# Side-chain replacements in a minibinder against a bacterial DUF2971 protein

The target was a bacterial DUF2971 domain-containing protein.

Target sequence: MSKKIKLYHYTRAEIQSIEQKGILIRTIEQTRRDFMEQYKSKLSSQAIEHFTSSWGHECEDFNIDAQHSVWFVSKRPEENCMGVFYLVSMYGGEVISMIGEGNEDSKRFLESIGEPLEVVCSIPEDDPSLVRYGNTECRLQRAVMPSEIIEINKLSCNPAKSEWKY

Starting minibinder: MSKREQAIELIQEMIEILERALADEDFDAAAYKDEKEAEVRENFPDEEIAKKAVKMFRVAAEDTDGFGLFVIRRLKYYISLLRRQ

Folding the sequences together gives this model.
């Protein structure tokens, strides 16, 4: 009998997108294209220039990992854990938010869209795509299907105070 | 060596400490957090990337099992920003 484990994913995202599509793995270019198609008209020209001048200069290891896996922990972090704060305070995942934090207009925009979320997933513990890096940190080298999501919990997040709560 | 290159070397040291802690459960990355914070405070008071880096280092040094790899990837990104300057 295949045993399932709960895994916890932290992000700032549109709840409806996660409900309908799950947690996708997209190429960096797909992620950035989708982001600009959806939000470019709402960005300041300074934020647009910051994104477009910065993209393509990232570390190769960072780009490869972002394209191939969904990050998880197997144990819920304590409230105000700063690792979770960095995941839920800005929209778009690492591909968007790590660039966006370098400009005040883009940072404020990414803090204003989406919702800070805990996504609770049920994954077979022997799934061949599941890679463990220690007692709690792991990655899934495939998308999470909507049927694998058992809860989506809105968090409280105050970016100005670097605080979040369940 | 320039301040930028010194900051890169400090962040590389943070990465190495975390990689060692991931590889050896008896190695305590938390033992280095005060030293690294002091080094940034004293040697890089005006380097925002170094200040962000040591805050991330503290996150993983206090919870290497949960955030070790996550933080290492962010530290590598910060190095790439310093190299681009």

None of these binders was made or tested, so every structure and binding effect described here is a computed prediction.

## Leu69→Pro

In silico, Leu69→Pro lowered affinity sharply. Leu69, in the binder's fourth helix, had rested against the target's Tyr133 and Glu137 and made a backbone hydrogen bond to Glu137. Proline lost Tyr133 and that bond, and the binder's neighboring Gly68 lost its own bond to Glu137. Proline has no amide hydrogen to donate, which probably made it a poor partner for the carboxylate. The starting design remained the reference, the best so far.

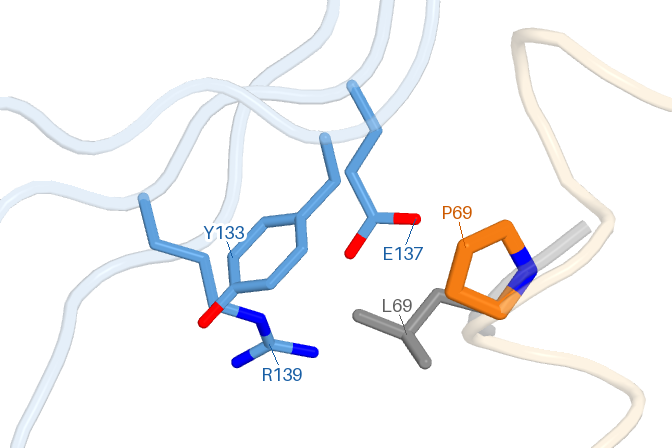
Leu69→Pro near the target's Tyr133, Glu137 and Arg139, with the old side chain gray, the new one orange and target residues blue. In every panel, a dashed line is a polar contact in that particular model; the text follows the consensus of the predictions, so the two can differ.

## Val59→Ile and Phe70→Glu

One would expect the variant with Val59→Ile and Phe70→Glu to bind more weakly than the reference. In the third helix, isoleucine kept valine's contact with the target's Met82 and added Tyr86. Glutamate at 70, however, gave up the ring's contacts with the target's Tyr86 and Glu94 and put a negative charge near Glu94. Repulsion in a largely hydrophobic patch was a plausible cause, though neither replacement was tested alone. Both were dropped.

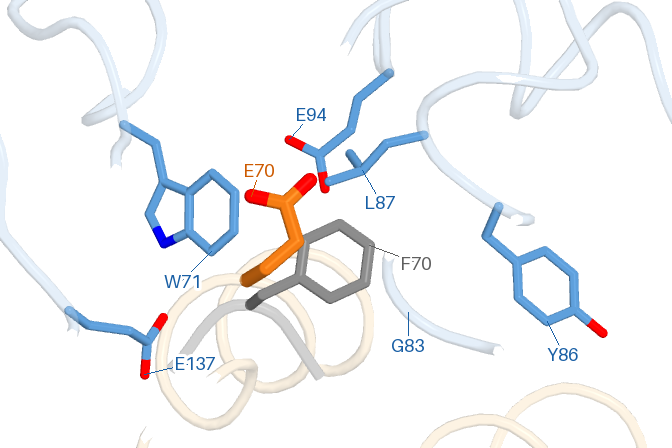
Phe70→Glu among the target's Trp71, Tyr86, Leu87 and Glu94.

## Lys52→Arg

With Lys52→Arg, modelled binding rose. This third-helix lysine had only grazed the target's Glu101, and arginine brushed both Glu101 and Gly102. Elsewhere, the binder's Asp65 gained a backbone hydrogen bond to the target's Asn135, and its Tyr77 traded the target's Ile99 for Phe62. Arginine's long reach suits a nearby acid, but such light contacts hardly explained the gain. This variant became the reference.

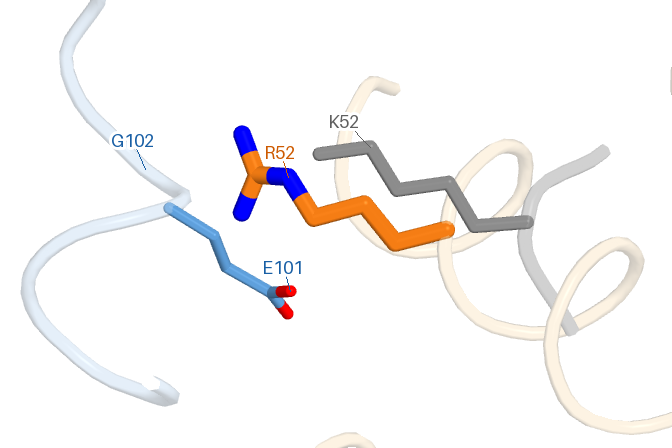
Lys52→Arg beside the target's Glu101 and Gly102.

## Met56→Tyr and Asp63→Met

Together, Met56→Tyr and Asp63→Met reduced computed affinity. Tyrosine kept the third helix against the target's Tyr86 and added a hydrogen bond to Glu101. Loop position 63 shifted its faint contact from the target's Cys81 to Thr136. Nearby, the binder's Asp65 lost backbone hydrogen bonds to Asn135 and Thr136, gaining a different bond to Thr136, and Tyr77 left the target's Phe62. Those losses may have outweighed the additions, and the pair was set aside.

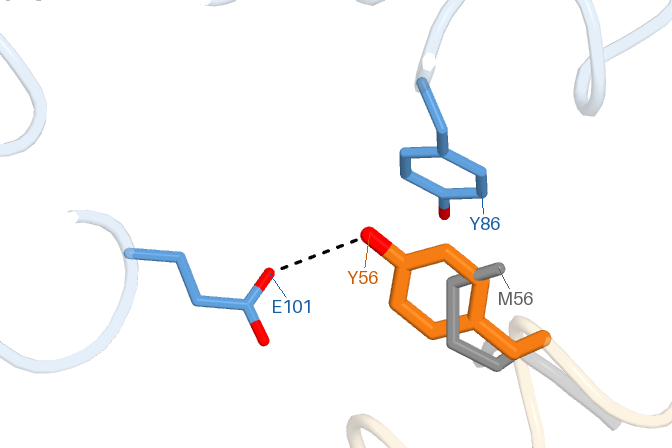
Met56→Tyr with the target's Tyr86 and Glu101.

## Arg73→Ile and Tyr78→Lys

The variant carrying Arg73→Ile and Tyr78→Lys was expected to bind about as tightly as the reference. Both positions lay in the fourth helix. Isoleucine gave up a salt bridge with the target's Glu94, removed a positive charge near its Arg139, and settled against its Phe62 and Asp65. Lysine turned a hydrogen bond with the target's Glu101 into a salt bridge and reached Met98. Gains and losses may have cancelled, and the reference stayed.

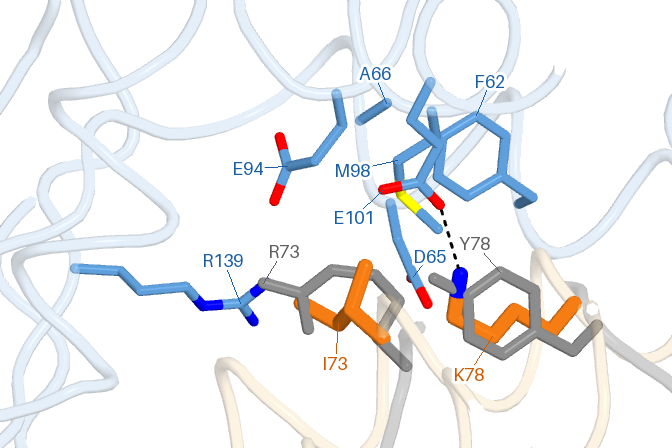
Arg73→Ile and Tyr78→Lys with the target's Phe62, Asp65, Glu94, Met98, Glu101 and Arg139.

## Arg84→Gln

Binding held roughly steady with Arg84→Gln, according to the model. Near the binder's C-terminus, arginine had leaned on the target's His57 and formed a salt bridge with Asp61. Glutamine instead hydrogen-bonded to the His57 backbone. The charge seemed dispensable here, at least with another polar contact in its place. The replacement was not kept.

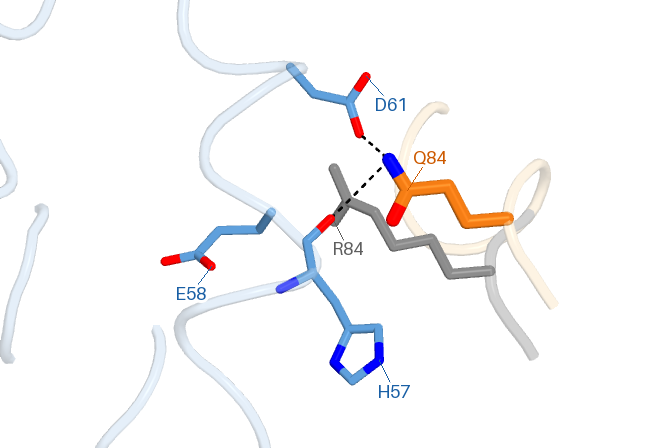
Arg84→Gln next to the target's His57, Glu58 and Asp61.

## Leu22→Tyr and Asp65→Ser

In silico, Leu22→Tyr with Asp65→Ser lowered affinity substantially. First-helix Leu22 had scarcely reached the target's Asn135, whereas tyrosine pressed against Tyr133 and Gly134 and hydrogen-bonded to Glu137. At the start of the fourth helix, serine kept a backbone bond to the target's Thr136 but lost aspartate's links to Asn135 and Glu137. The bulky ring may have disturbed how the binder met this stretch, although the two effects could not be separated. Neither was carried forward.

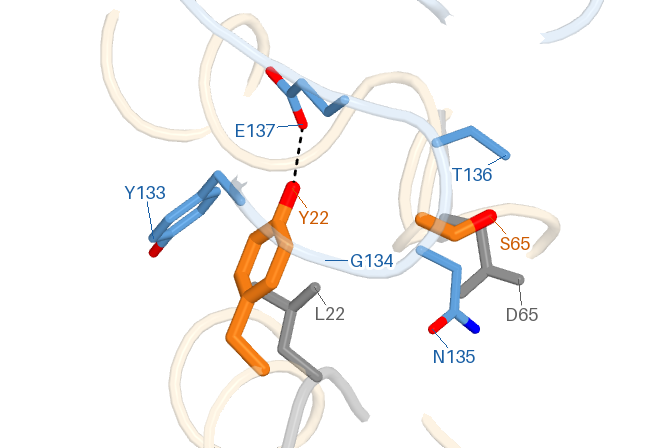
Asp65→Ser and Leu22→Tyr along the target's Tyr133, Gly134, Asn135, Thr136 and Glu137.

## Asp65→Tyr and Arg84→Pro

One would expect weaker binding from the variant with Asp65→Tyr and Arg84→Pro. Tyrosine preserved aspartate's contacts with the target's Asn135, Thr136 and Glu137, which ran largely through the backbone. Proline lost the target's His57 and Asp61 and, unlike glutamine, offered no lasting contact in exchange. That loss, or strain at the helix end, could have been responsible, but the tyrosine could not be excluded. The reference was unchanged.

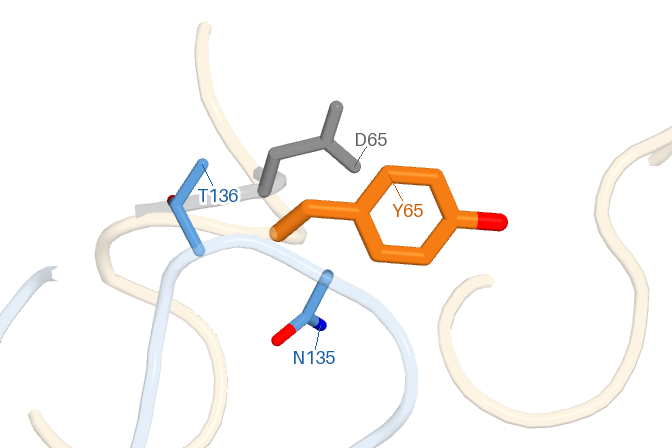
Asp65→Tyr beside the target's Asn135 and Thr136.

## Glu37→His and Gly66→Ser

With Glu37→His and Gly66→Ser, predicted binding increased. Second-helix Glu37 had made no steady contact, and histidine just reached the target's Tyr166. Early in the fourth helix, Gly66 had made a backbone hydrogen bond to the target's Thr136; serine instead lightly touched Trp71, Val73, Pro77, Thr136 and Glu137. A small side chain may have filled spare room there, but the contacts were too faint to credit either replacement. Both entered the reference.

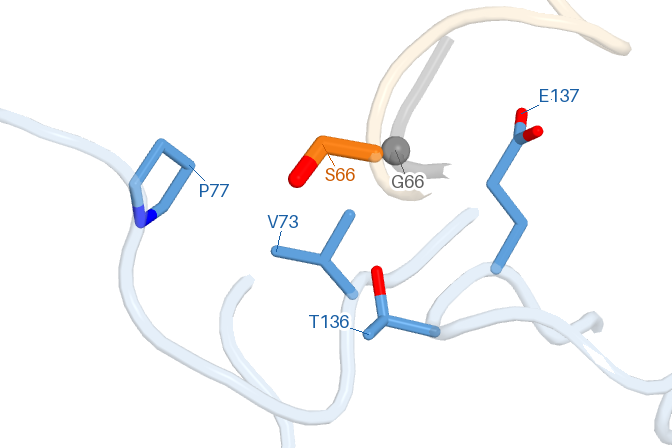
Gly66→Ser among the target's Val73, Pro77, Thr136 and Glu137.

## Lys51→Gln and Asp65→Thr

In the computed comparison, Lys51→Gln with Asp65→Thr lowered affinity. Neither lysine nor glutamine at third-helix position 51 engaged the target steadily. Threonine retained the backbone hydrogen bonds to the target's Asn135 and Thr136 but no longer nestled against Asn135. Its branched side chain may have fitted the helix start less well, though the contacts changed too little to tell. The pair was discarded.

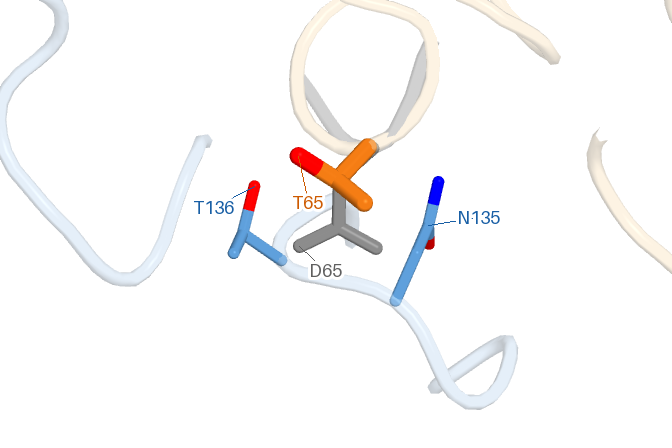
Asp65→Thr with the target's Asn135 and Thr136.

## Lys51→Tyr

The Lys51→Tyr variant was expected to bind about as well as the reference. Tyrosine lay against Tyr166, the target's C-terminal residue, where lysine had found no stable partner. Aromatic rings often pair favorably, but a chain end may be too exposed or mobile to reward it. Lysine stayed.

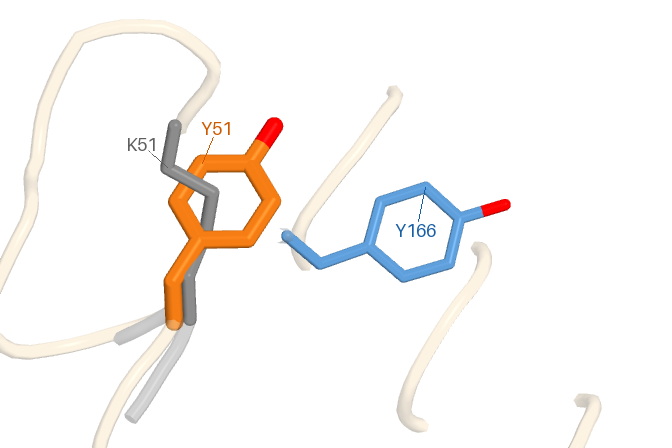
Lys51→Tyr and the target's Tyr166.

## Phe67→Met

Modelled binding dropped with Phe67→Met. In the fourth helix, methionine met the same target residues as phenylalanine: Trp71, Pro77, Cys81 and Gly83. The only loss was between the binder's Asp65 and the target's Asn135. A rigid, flat ring probably filled this pocket better than a flexible chain, even with identical neighbors. Phenylalanine was retained.

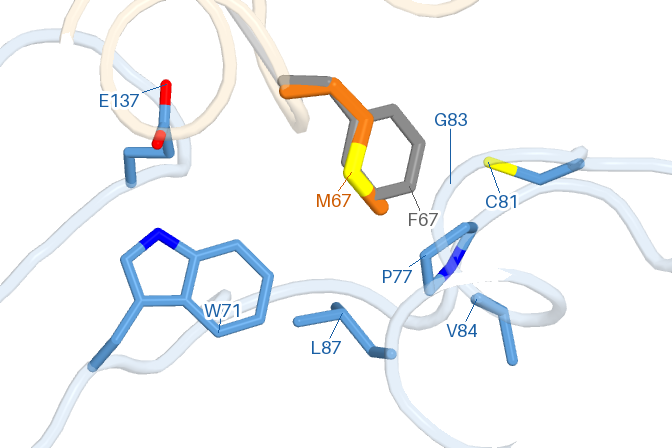
Phe67→Met among the target's Trp71, Pro77, Cys81 and Gly83.

## Lys51→Ile

In silico, Lys51→Ile left affinity essentially unaltered. Like tyrosine, isoleucine gave this previously unengaged position a contact with the target's Tyr166. With neither an aromatic nor an aliphatic side chain helping, that contact appeared to be worth little. The reference again kept lysine.

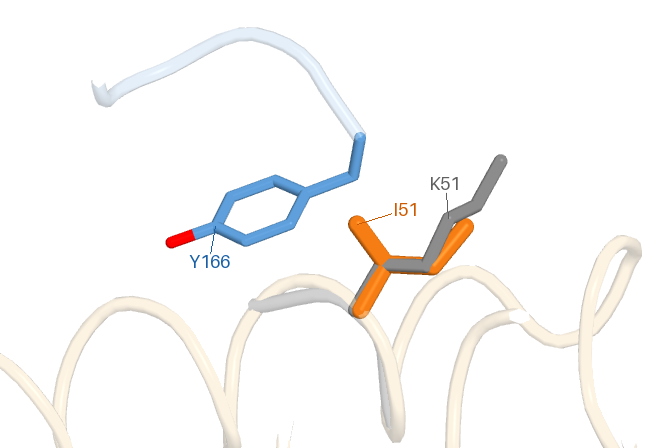
Lys51→Ile and the target's Tyr166.

## Asp65→Ser and Leu69→Met

One would expect the variant with Asp65→Ser and Leu69→Met to bind more tightly than the reference. Methionine preserved leucine's contacts with the target's Tyr133 and Glu137, including the backbone hydrogen bond, and extended to Trp71. Serine exchanged aspartate's links to Asn135 and Thr136 for a backbone-to-backbone bond with Glu137.

The binder's Phe67, Arg73 and Tyr77 also gained the target's Val84, Trp71 and Ile99, respectively, while Arg52 lost a salt bridge it had by then formed with Glu101. Fuller hydrophobic contact may explain the gain, though neither replacement was isolated. Serine's earlier poor showing, alongside Tyr22, evidently depended on context. Both replacements joined the reference.

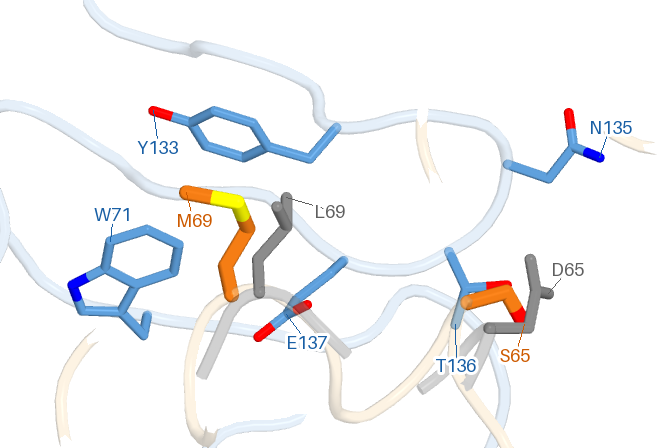
Leu69→Met and Asp65→Ser with the target's Trp71, Tyr133, Asn135, Thr136 and Glu137.

## Phe67→Asn and Phe70→Tyr

With Phe67→Asn and Phe70→Tyr, predicted binding fell steeply. Phe67 had sat against the target's Pro77, Cys81, Gly83 and Val84, and Phe70 against Tyr86 and Leu87. The variant could not be placed reliably on the target, so its contacts were unknown. Making both hydrophobic anchors more polar was a likely cause, with each one's share unresolved. Neither replacement was kept.

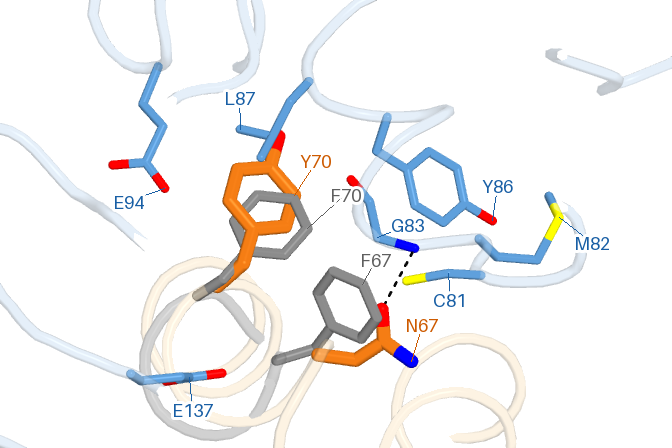
Phe70→Tyr and Phe67→Asn near the target's Cys81, Gly83, Tyr86 and Leu87.

## Arg73→Leu

Arg73→Leu reduced computed affinity. Arginine had lain along the target's Ala66, Trp71 and Glu94, forming a salt bridge with the last, whereas leucine merely skimmed Arg139. The binder's Met69 also lost the target's Trp71, and Phe67 traded Pro77 and Val84 for it. The earlier isoleucine had been tolerated, but it found other contacts and came with Lys78, so the trouble here may have been losing arginine's interactions with too little in return. Arginine stayed.

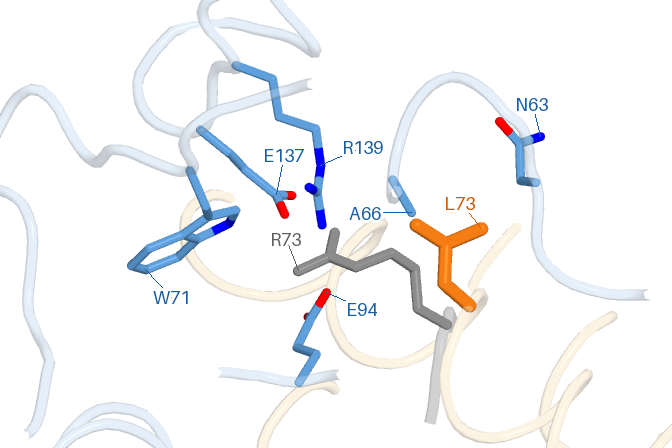
Arg73→Leu with the target's Ala66, Trp71, Glu94 and Arg139.

## Ser66→Val

The Ser66→Val variant was expected to bind far more weakly than the reference. Valine kept serine's light contacts with the target's Val73, Thr136 and Glu137 and added Pro77, but the binder's Ser65 lost its backbone bond to Glu137. A site that accepted glycine and serine was probably too tight for a branched side chain. Valine was rejected.

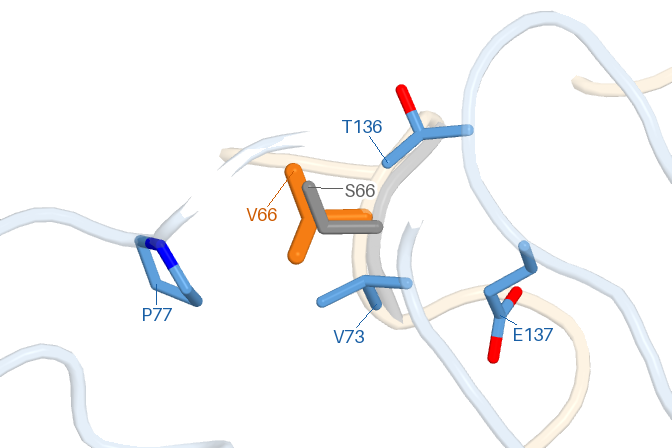
Ser66→Val among the target's Val73, Pro77, Thr136 and Glu137.

## The final design

The best design overall carried Glu37→His, Lys52→Arg, Asp65→Ser, Gly66→Ser and Leu69→Met. It was predicted to bind far better than the starting design, with a confidently modelled interface.

Final sequence: MSKREQAIELIQEMIEILERALADEDFDAAAYKDEKHAEVRENFPDEEIAKRAVKMFRVAAEDTSSFGMFVIRRLKYYISLLRRQ

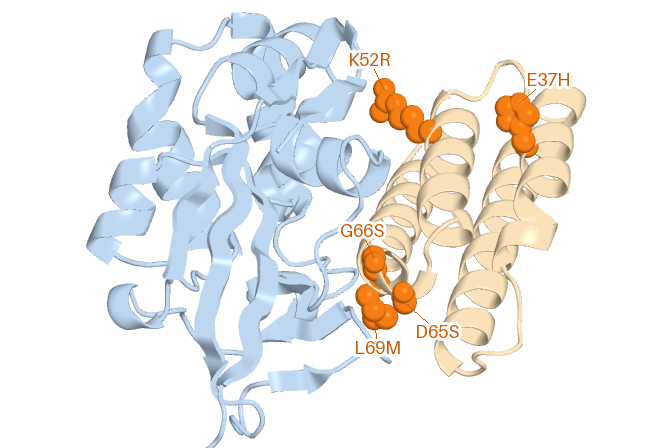
The final complex, with the target pale blue, the binder pale orange and side chains that differ from the start shown as orange spheres.

## What this target wants from a binder

The predictions favored an interface carried by the binder's fourth helix. At its start, the backbones of Ser65, Gly68, Met69 and Phe70 hydrogen-bonded to the target's Glu137. Position 66 suited a small residue, and 69 a flexible hydrophobic one reaching the target's Trp71 and Tyr133, although Ser65, Ser66 and Met69 each arrived as part of a pair. Phenylalanine was favored at 67, against the target's Pro77, Cys81, Gly83 and Val84, and at 70, against Tyr86 and Leu87.

Farther along, the models favored Arg73 facing the target's Glu94. The binder's Arg74 and Tyr78 engaged Glu101, and Tyr77 covered Phe62, Met98 and Ile99. From the third helix, Met56 and Val59 added hydrophobic contact around the target's Tyr86 and Met82, and arginine was preferred to lysine at 52. Binder position 84 accepted arginine or glutamine, and reaching the target's Tyr166 from 51 brought no clear benefit.

The predictions argued against proline at binder position 69, valine at 66, methionine at 67 and leucine at 73. Less directly, paired replacements cautioned against added polarity at 67 and 70, especially an acid near the target's Glu94, and against a bulky ring at 22.